The target is a bacterial PsbP C-terminal domain-containing protein.

Target sequence: MIKNKIIQMGLIAMLGLGFYTAPARADWISHEGANVKLYVPDGWKQDVNGDGILVVNPQDESLMVMFWVIDGVDIKAVLDAFGPEFEKIVQDIQYQSEEPGEITINGMQAYYIQGTGQVEGEAADWEVAVIMADKPLIVVSIAQKGAFNRHEATLTKMVKSIKAAS

Starting nanobody, numbered sequentially along the chain: QVQLVESGGGLVQPGGSLRLSCVDSRSSRTVLLANWYRQAPGKERELVAALFGPGFAEYADSVKGRFTISRDNAKNTVYLQMRDLKPEDTAVYYCNLYYWIRGGRSPWGQGTQVTVSS

Predicted structure:
């Protein structure tokens, strides 16, 4: 049975209220760069940066999820380049497994790896995933300890909602 | 303390180079994501470059191969190195930072003007 760890260890949130505000469709938003849409819960903050980066977070700011489009790249090459930089942010990093997990989300293959560590001396849980949309979509989630569990139902709904926008 | 300050813009000929700087002296918080945006007269602000952590970067297609985003953690400074500048690069350039949880997104600075003209 494929583990659903993305859903349980969840997602990173950061309050982002730049010149982009919540979308007119509060429940569904589009990530045009990856040609996907996803459900963002009422009350969650979101910061849409045109075609490349979407950042969402719950109102309590206990976690942050970044959706980042990577154009035209080999998935292994992307993860090999991204991993070392992620390890410079999260101290005392512990991987839950040595191999990425695999899951299918609405017909799209996804790969994920997760673990724990510390950021600024605070315990954190994290997950990095790649979703094989029209362009690869990296999903980076970082949370305070306990926040993934606290937001589990909402995060599960959001992750399971990710689908092709066409 | 002081907020985010962009600098290093100016007037340059086509083919020239500039290095923009972005400093936020009020925080030593972990910067998760640093971005450079630009806005030309009458245009919407657009993402030019993004940097996750110290070295994972992505660029708009129009600047790939010519611009490099980087940072120096010792100086708490984010850079945009621009090479082979073109008239269409003329804009006000803004940086923007996302910090670790509860730090939020930095407010916008005044920007720095880049003008590419013969």
């Amino acid at each position: 049975m494929i583990k659903n760890k993305i859903i349980q260890m969840g997602l990173i949130a950061m309050l982002g209220l730049g010149f982009y505000t919540a979308p007119a469709r509060a429940d569904w938003i589009s990530h045009e760069g990856a040609n996907v849409k996803l459900y963002v819960p009422d009350g969650w903050k979101q910061d849409v940066n045109g075609d490349g980066i979407l950042v969402v977070n719950p109102q309590d700011e206990s976690l942050m999820v970044m959706f980042w489009v990577i154009d035209g790249v080999d998935i292994k090459a992307v993860l090999d380049a991204f991993g070392p930089e992620f390890e410079k942010i999260v101290q005392d990093i512990q991987y839950q497994s040595e191999e990425p997990g695999e899951i299918t989300i609405n017909g799209m293959q996804a790969y994920y790896i997760q673990g724990t560590g510390q950021v600024e001396g605070e315990a954190a849980d994290w997950e990095v995933a790649v979703i094989m949309a029209d362009k690869p979509l990296i999903v980076v989630s970082i949370a305070q300890k306990g926040a993934f569990n606290r937001h589990e139902a909402t995060l599960t709904k959001m992750v399971k909602s990710i689908k092709a926008a066409s | 303390q002081v907020q985010l300050v962009e600098s290093g813009g100016g007037l340059v000929q086509p083919g020239g180079s500039l290095r923009l700087s972005c400093v936020d002296s009020r925080s030593s918080r972990t910067v998760l994501l640093a971005n450079w945006y630009r806005q030309a007269p009458g245009k919407e602000r657009e993402l030019v470059a993004a940097l996750f952590g110290p070295g994972f970067a992505e660029y708009a297609d129009s600047v790939k191969g010519r611009f490099t985003i980087s940072r120096d953690n010792a100086k708490n400074t984010v850079y945009l190195q621009m090479r082979d500048l073109k008239p269409e690069d003329t804009a006000v350039y803004y940086c923007n930072l996302y910090y670790w949880i509860r730090g939020g997104r930095s407010p916008w600075g005044q920007g720095t003007q880049v003008t590419v003209s013969s």

All structures and binding outcomes here are computed rather than measured.

## Trial 1: W100Y

The prediction for W100Y places it far above the starting design, making it the template on which further substitutions are built. In the binder's CDR3, tryptophan lies against target V119, E120, A124 and I142. Tyrosine keeps all but A124, while binder L47 gains contact with target G50, and binder I101 with target L63. The smaller ring may let the nanobody settle more closely.

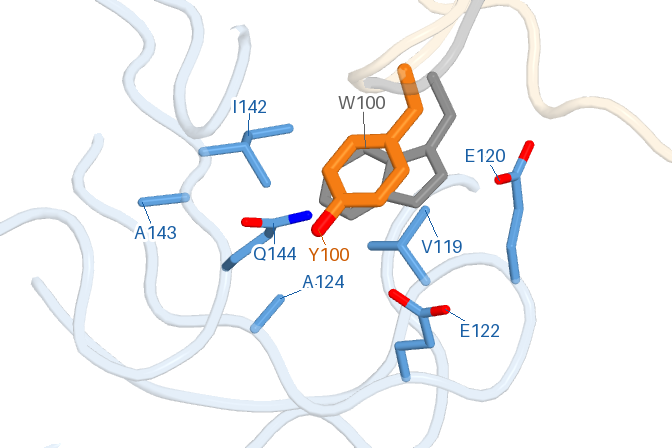
W100Y near target V119, E120 and I142, with the old side chain gray, the new one orange and target residues blue. In every panel, a dashed line is a polar contact in that particular model; a bond that most other predictions lack is treated as absent in the text.

## Trial 2: S28I/E58K/Y100W

The S28I/E58K/Y100W variant's predicted binding falls far short of the template's, and no reliable pose emerges. Before the change, CDR1's S28 only grazes target E120, while CDR2's E58 rests on target W68 and I70. Restoring the less favored tryptophan plausibly contributes, but the three effects cannot be separated.

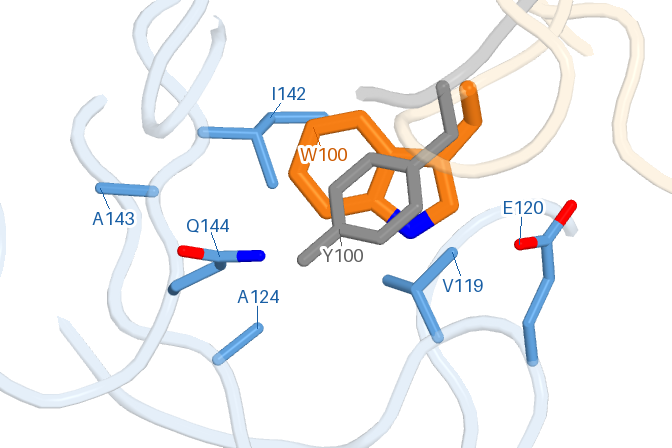
Y100W, overlaid on the template's pose, near target V119, E120 and I142.

## Trial 3: Y98R

Y98R is worth a look, because it greatly impairs modelled binding. The CDR3 tyrosine covers target D47, N49 and V55 and hydrogen-bonds to N49. Arginine could in principle pair with D47, but the variant has no dependable placement. In this template, the ring's packing and hydrogen bond seem hard to replace.

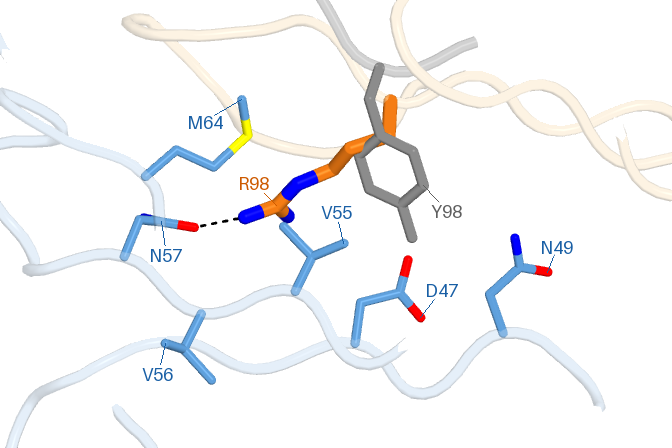
Y98R beside target D47, N49 and V55.

## Trial 4: R29P

If we introduce R29P, we see looser predicted binding. CDR1's arginine forms a salt bridge with E120 in a target loop, whereas uncharged proline hardly reaches it. Binder T30 also loses target V119, and binder R102 its bridge to target E122, suggesting a disturbance beyond the substituted position.

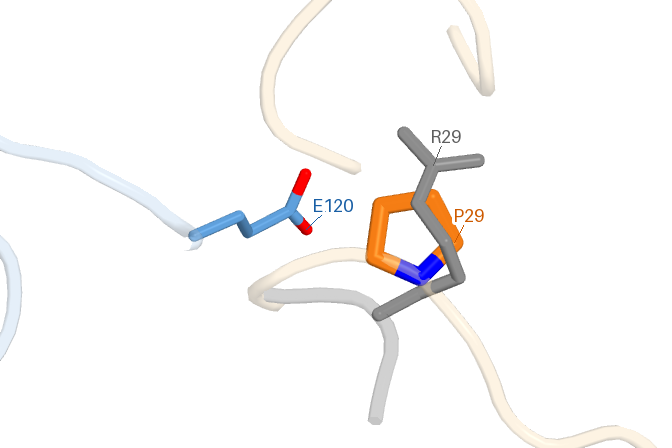
R29P beside target E120.

## Trial 5: R102T

The computed outcome for R102T, relative to the template, is a large loss. This CDR3 arginine forms a salt bridge with target E122, and the threonine variant finds no convincing pose. A long, positive side chain may suit these acidic surroundings, though the particular bridge need not be the reason.

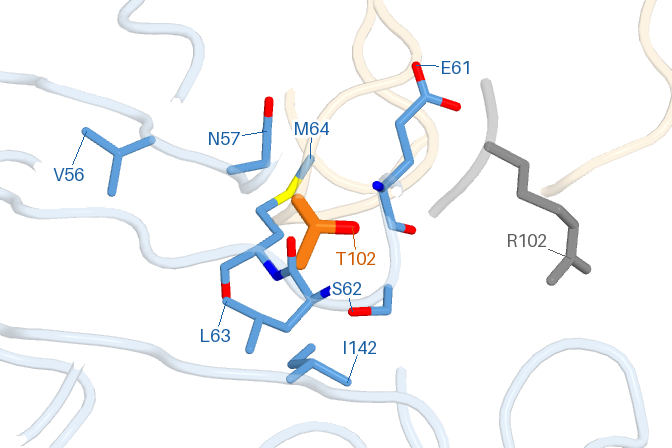
R102T, overlaid on the template's pose, near target E61, S62 and L63.

## Trial 6: R29H/Y98L/I101F

Modelling places R29H/Y98L/I101F below the template. H29 reduces the salt bridge with target E120 to a hydrogen bond. L98 touches target V55 and M64 but gives up D47 and N49, while the larger F101 adds target M64 and A143 to CDR3's contacts. The L47 contact with target G50 and the R102 bridge also disappear. Added hydrophobic packing apparently fails to offset these losses, although no substitution is isolated.

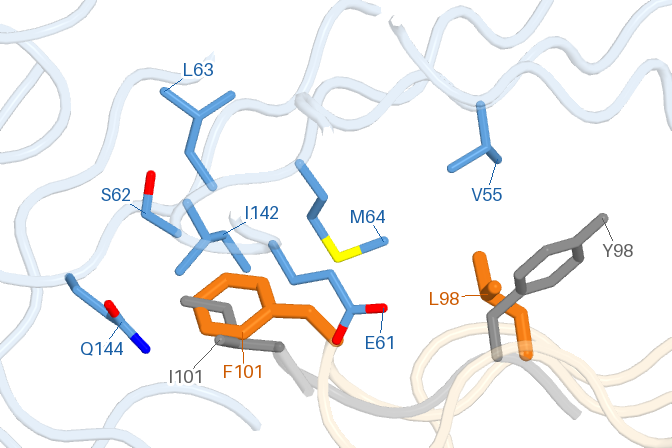
I101F and Y98L among target V55, S62, L63 and M64.

## Trial 7: G53Y/G55E/R102N

The G53Y/G55E/R102N variant badly underperforms the template in predicted binding, leaving its placement uncertain. In the template's CDR2, G53 brushes target I89 and G55 makes a backbone hydrogen bond to target E85. Replacing both glycines could strain the loop, E55 could repel E85, and N102 removes a positive charge. Any of these might be responsible.

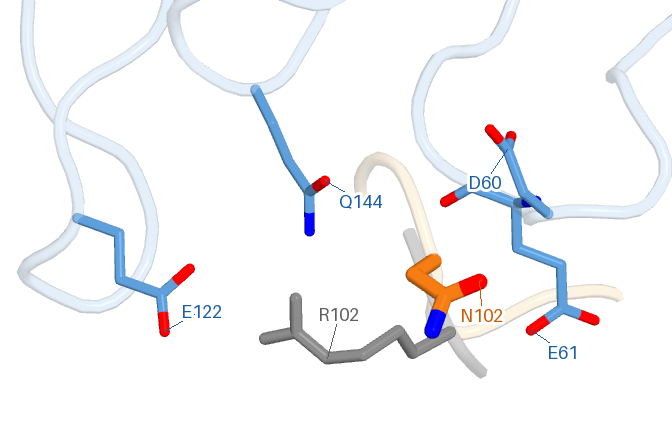
R102N, overlaid on the template's pose, near target D60, E61 and E122.

## Trial 8: T30I

T30I merits attention because it weakens computed binding. CDR1's threonine nestles against target I89, V119 and E120. Isoleucine retains the backbone hydrogen bond and packing with E120 but, despite being more hydrophobic, loses both nonpolar partners. Binder L47 also leaves target G50. The site seems to prefer the smaller side chain.

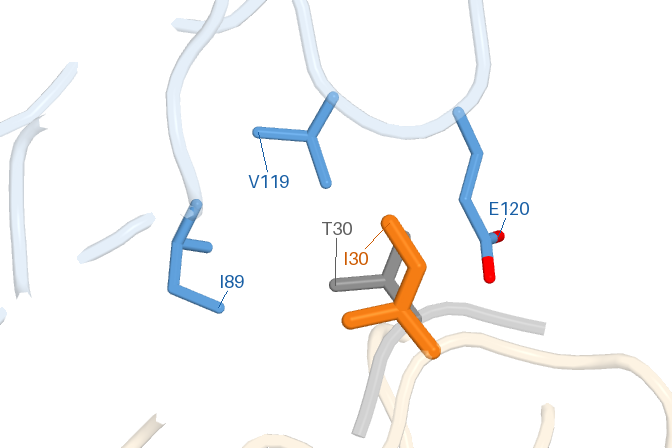
T30I beside target I89, V119 and E120.

## Trial 9: G55T

With G55T, the prediction is much looser binding. Threonine still hydrogen-bonds to E85 on the target helix, and binder Y100 loses contact with target E120. These modest changes do not explain so large a drop. Possibly CDR2 needs a backbone shape that glycine adopts easily and branched threonine resists.

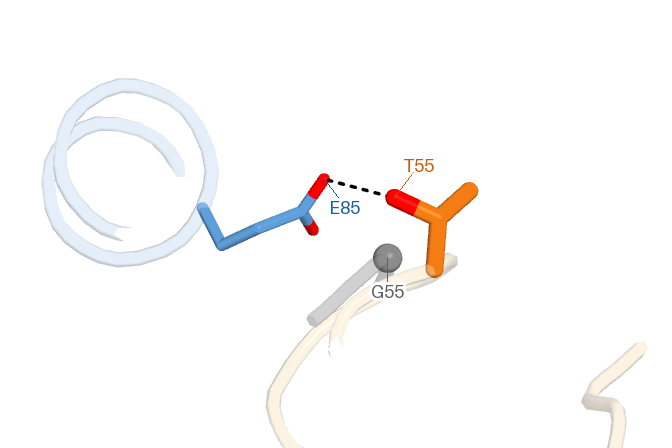
G55T beside target E85.

## Trial 10: F52I

For F52I, the expected result against the template is a heavy loss. CDR2's phenylalanine sits between target strand residues M66 and W68 and helix residues F82, F86 and I89. Isoleucine yields no trustworthy pose, suggesting that hydrophobicity alone is insufficient and the pocket needs the ring's size and shape.

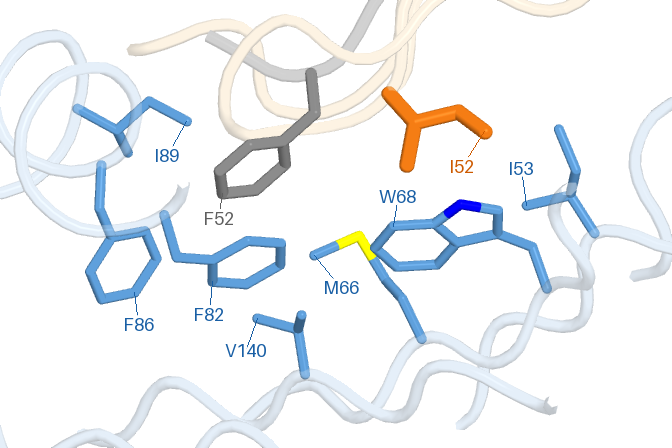
F52I among target M66, W68, F82, F86 and I89.

## Trial 11: P54I/Y99W/Y100M

Predicted binding puts P54I/Y99W/Y100M beneath the template. In CDR2, I54 trades contact with target K88 for a backbone hydrogen bond to E85. In CDR3, Y99 only skims target M64 and W99 has no consistent partner, while M100 keeps target V119 and I142 but exchanges E120 for I89. Elsewhere, binder R102 gains a backbone bond to target E61 and binder A50 loses target W68, among other shifts. These mixed changes identify no single cause.

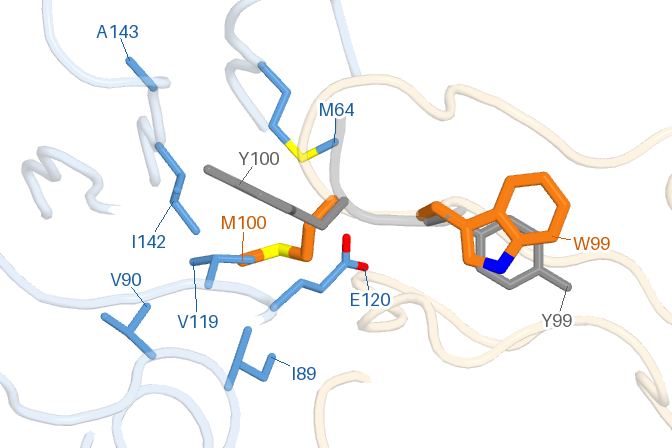
Y100M and Y99W near target M64, I89, V119 and I142.

## Trial 12: F52K

The F52K variant's modelled binding trails the template's by a wide margin, with no credible pose. Lysine would bring a charge into the nonpolar pocket around target M66, W68 and F82. Together with the isoleucine result, this points to a need for an aromatic ring.

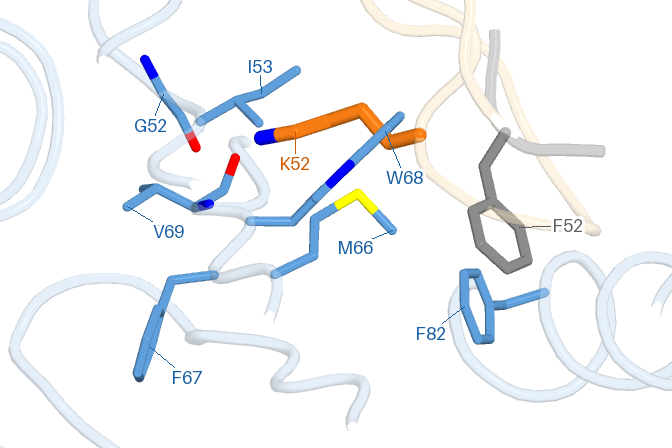
F52K, overlaid on the template's pose, near target M66, W68 and F82.

## Trial 13: Y98N

Y98N is instructive because it sharply reduces predicted binding, and the complex cannot be modelled reliably. Asparagine can form hydrogen bonds, but is probably too short to span target D47, N49 and V55 as tyrosine does.

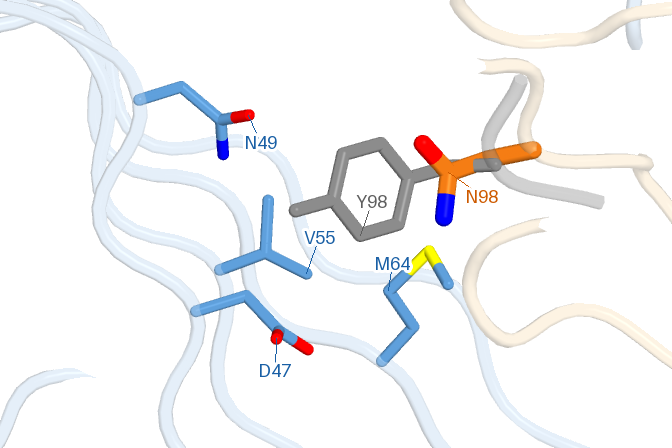
Y98N, overlaid on the template's pose, near target D47, N49 and V55.

## Trial 14: Y98G

Introducing Y98G gives far looser computed binding and an unresolved pose. Glycine leaves no side chain to cover the target strands or bond to N49, and may also make CDR3 more flexible. None of the replacements so far matches tyrosine in this template.

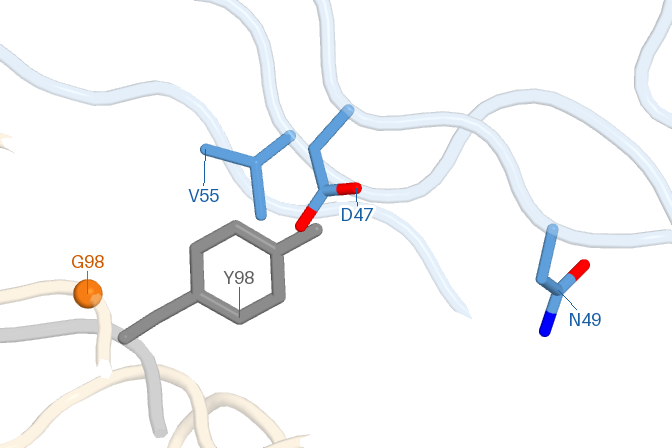
Y98G beside target D47, N49 and V55.

## Trial 15: P54E

The predicted outcome for P54E is a gain, and it becomes the template. Proline merely rests against K88 on the target helix. Glutamate keeps that contact and adds a salt bridge to K88 and a backbone hydrogen bond to target E85. Since I54 also made the backbone bond, charge pairing is glutamate's distinctive and probably helpful feature. Binder L32 loses target I89, and binder R102 trades its E122 bridge for contact with target E61, so that bridge appears dispensable.

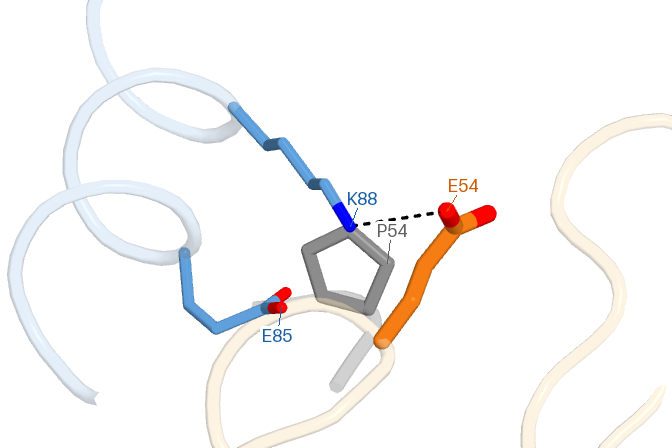
P54E beside target E85 and K88.

## Trial 16: R29P/E58L/Y98R

Modelling places R29P/E58L/Y98R above the template, so all three substitutions are carried forward. L58 extends CDR2's packing from target W68 to G52 and I53, a largely nonpolar patch. R98 forms a salt bridge with target D47, replacing tyrosine's hydrogen bonds to D47 and N57 and its packing on V55. P29 gives up the bridge to target E120, but neighboring T30 gains a hydrogen bond there.

R29P and Y98R each hurt alone in the earlier template, so their effects may depend on context, including E54 and L58. Leucine is a plausible contributor, but is never tested alone.

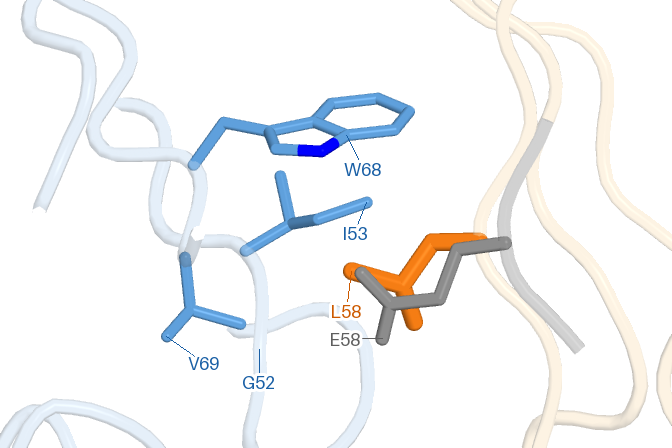
E58L beside target G52, I53 and W68.

## Trial 17: R105S

The R105S variant underperforms the template in predicted binding. CDR3's arginine forms a salt bridge with target D47 and a hydrogen bond with N49. Serine scarcely reaches D47, and binder N35 also loses its bond to N49. Both length and charge seem useful here, even with R98 engaging the same aspartate.

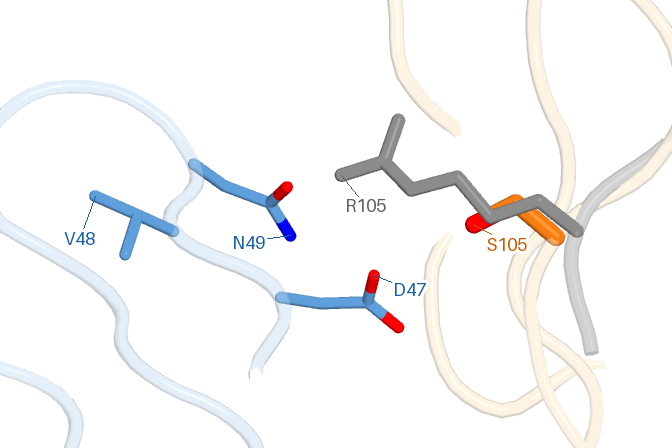
R105S beside target D47, V48 and N49.

## The resulting design

The best design overall carries R29P/P54E/E58L/Y98R/W100Y and is predicted to bind far better than the start, with a confidently modelled interface.

Final sequence: QVQLVESGGGLVQPGGSLRLSCVDSRSSPTVLLANWYRQAPGKERELVAALFGEGFALYADSVKGRFTISRDNAKNTVYLQMRDLKPEDTAVYYCNLRYYIRGGRSPWGQGTQVTVSS

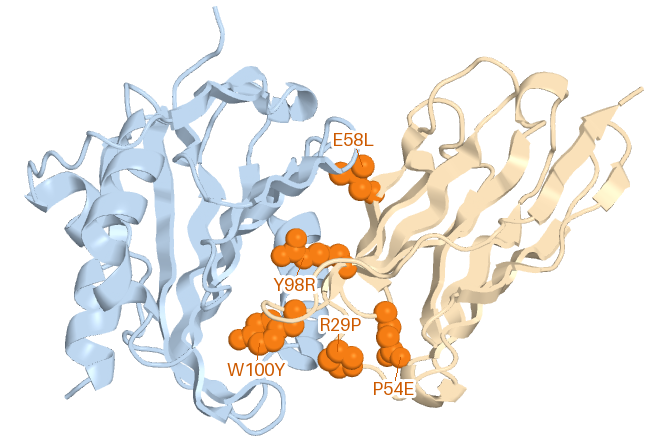
The final complex, with the target pale blue, the binder pale orange and side chains that differ from the start as orange spheres.

The predictions favor a hydrophobic core built around binder F52, whose ring fits between the target's helix and strands. Binder L33, F56 and L58 surround target W68, and L32 and I101 cover target M64. Against target V119 and I142, tyrosine at binder position 100 is preferred to tryptophan.

Around this core, they favor complementary polar groups: binder E54 facing target K88, G55's backbone at target E85, a compact T30 at target E120, and R105, N35 and Y37 at target D47 and N49. Binder position 98 suits a long polar side chain, either tyrosine or, in the final combination, arginine.

The changes to avoid, by these predictions, are replacing F52's ring, adding a side chain at 55, enlarging T30, shortening residue 98, and exchanging R102 or R105 for small neutral residues. R29P and Y98R are supported only in combination.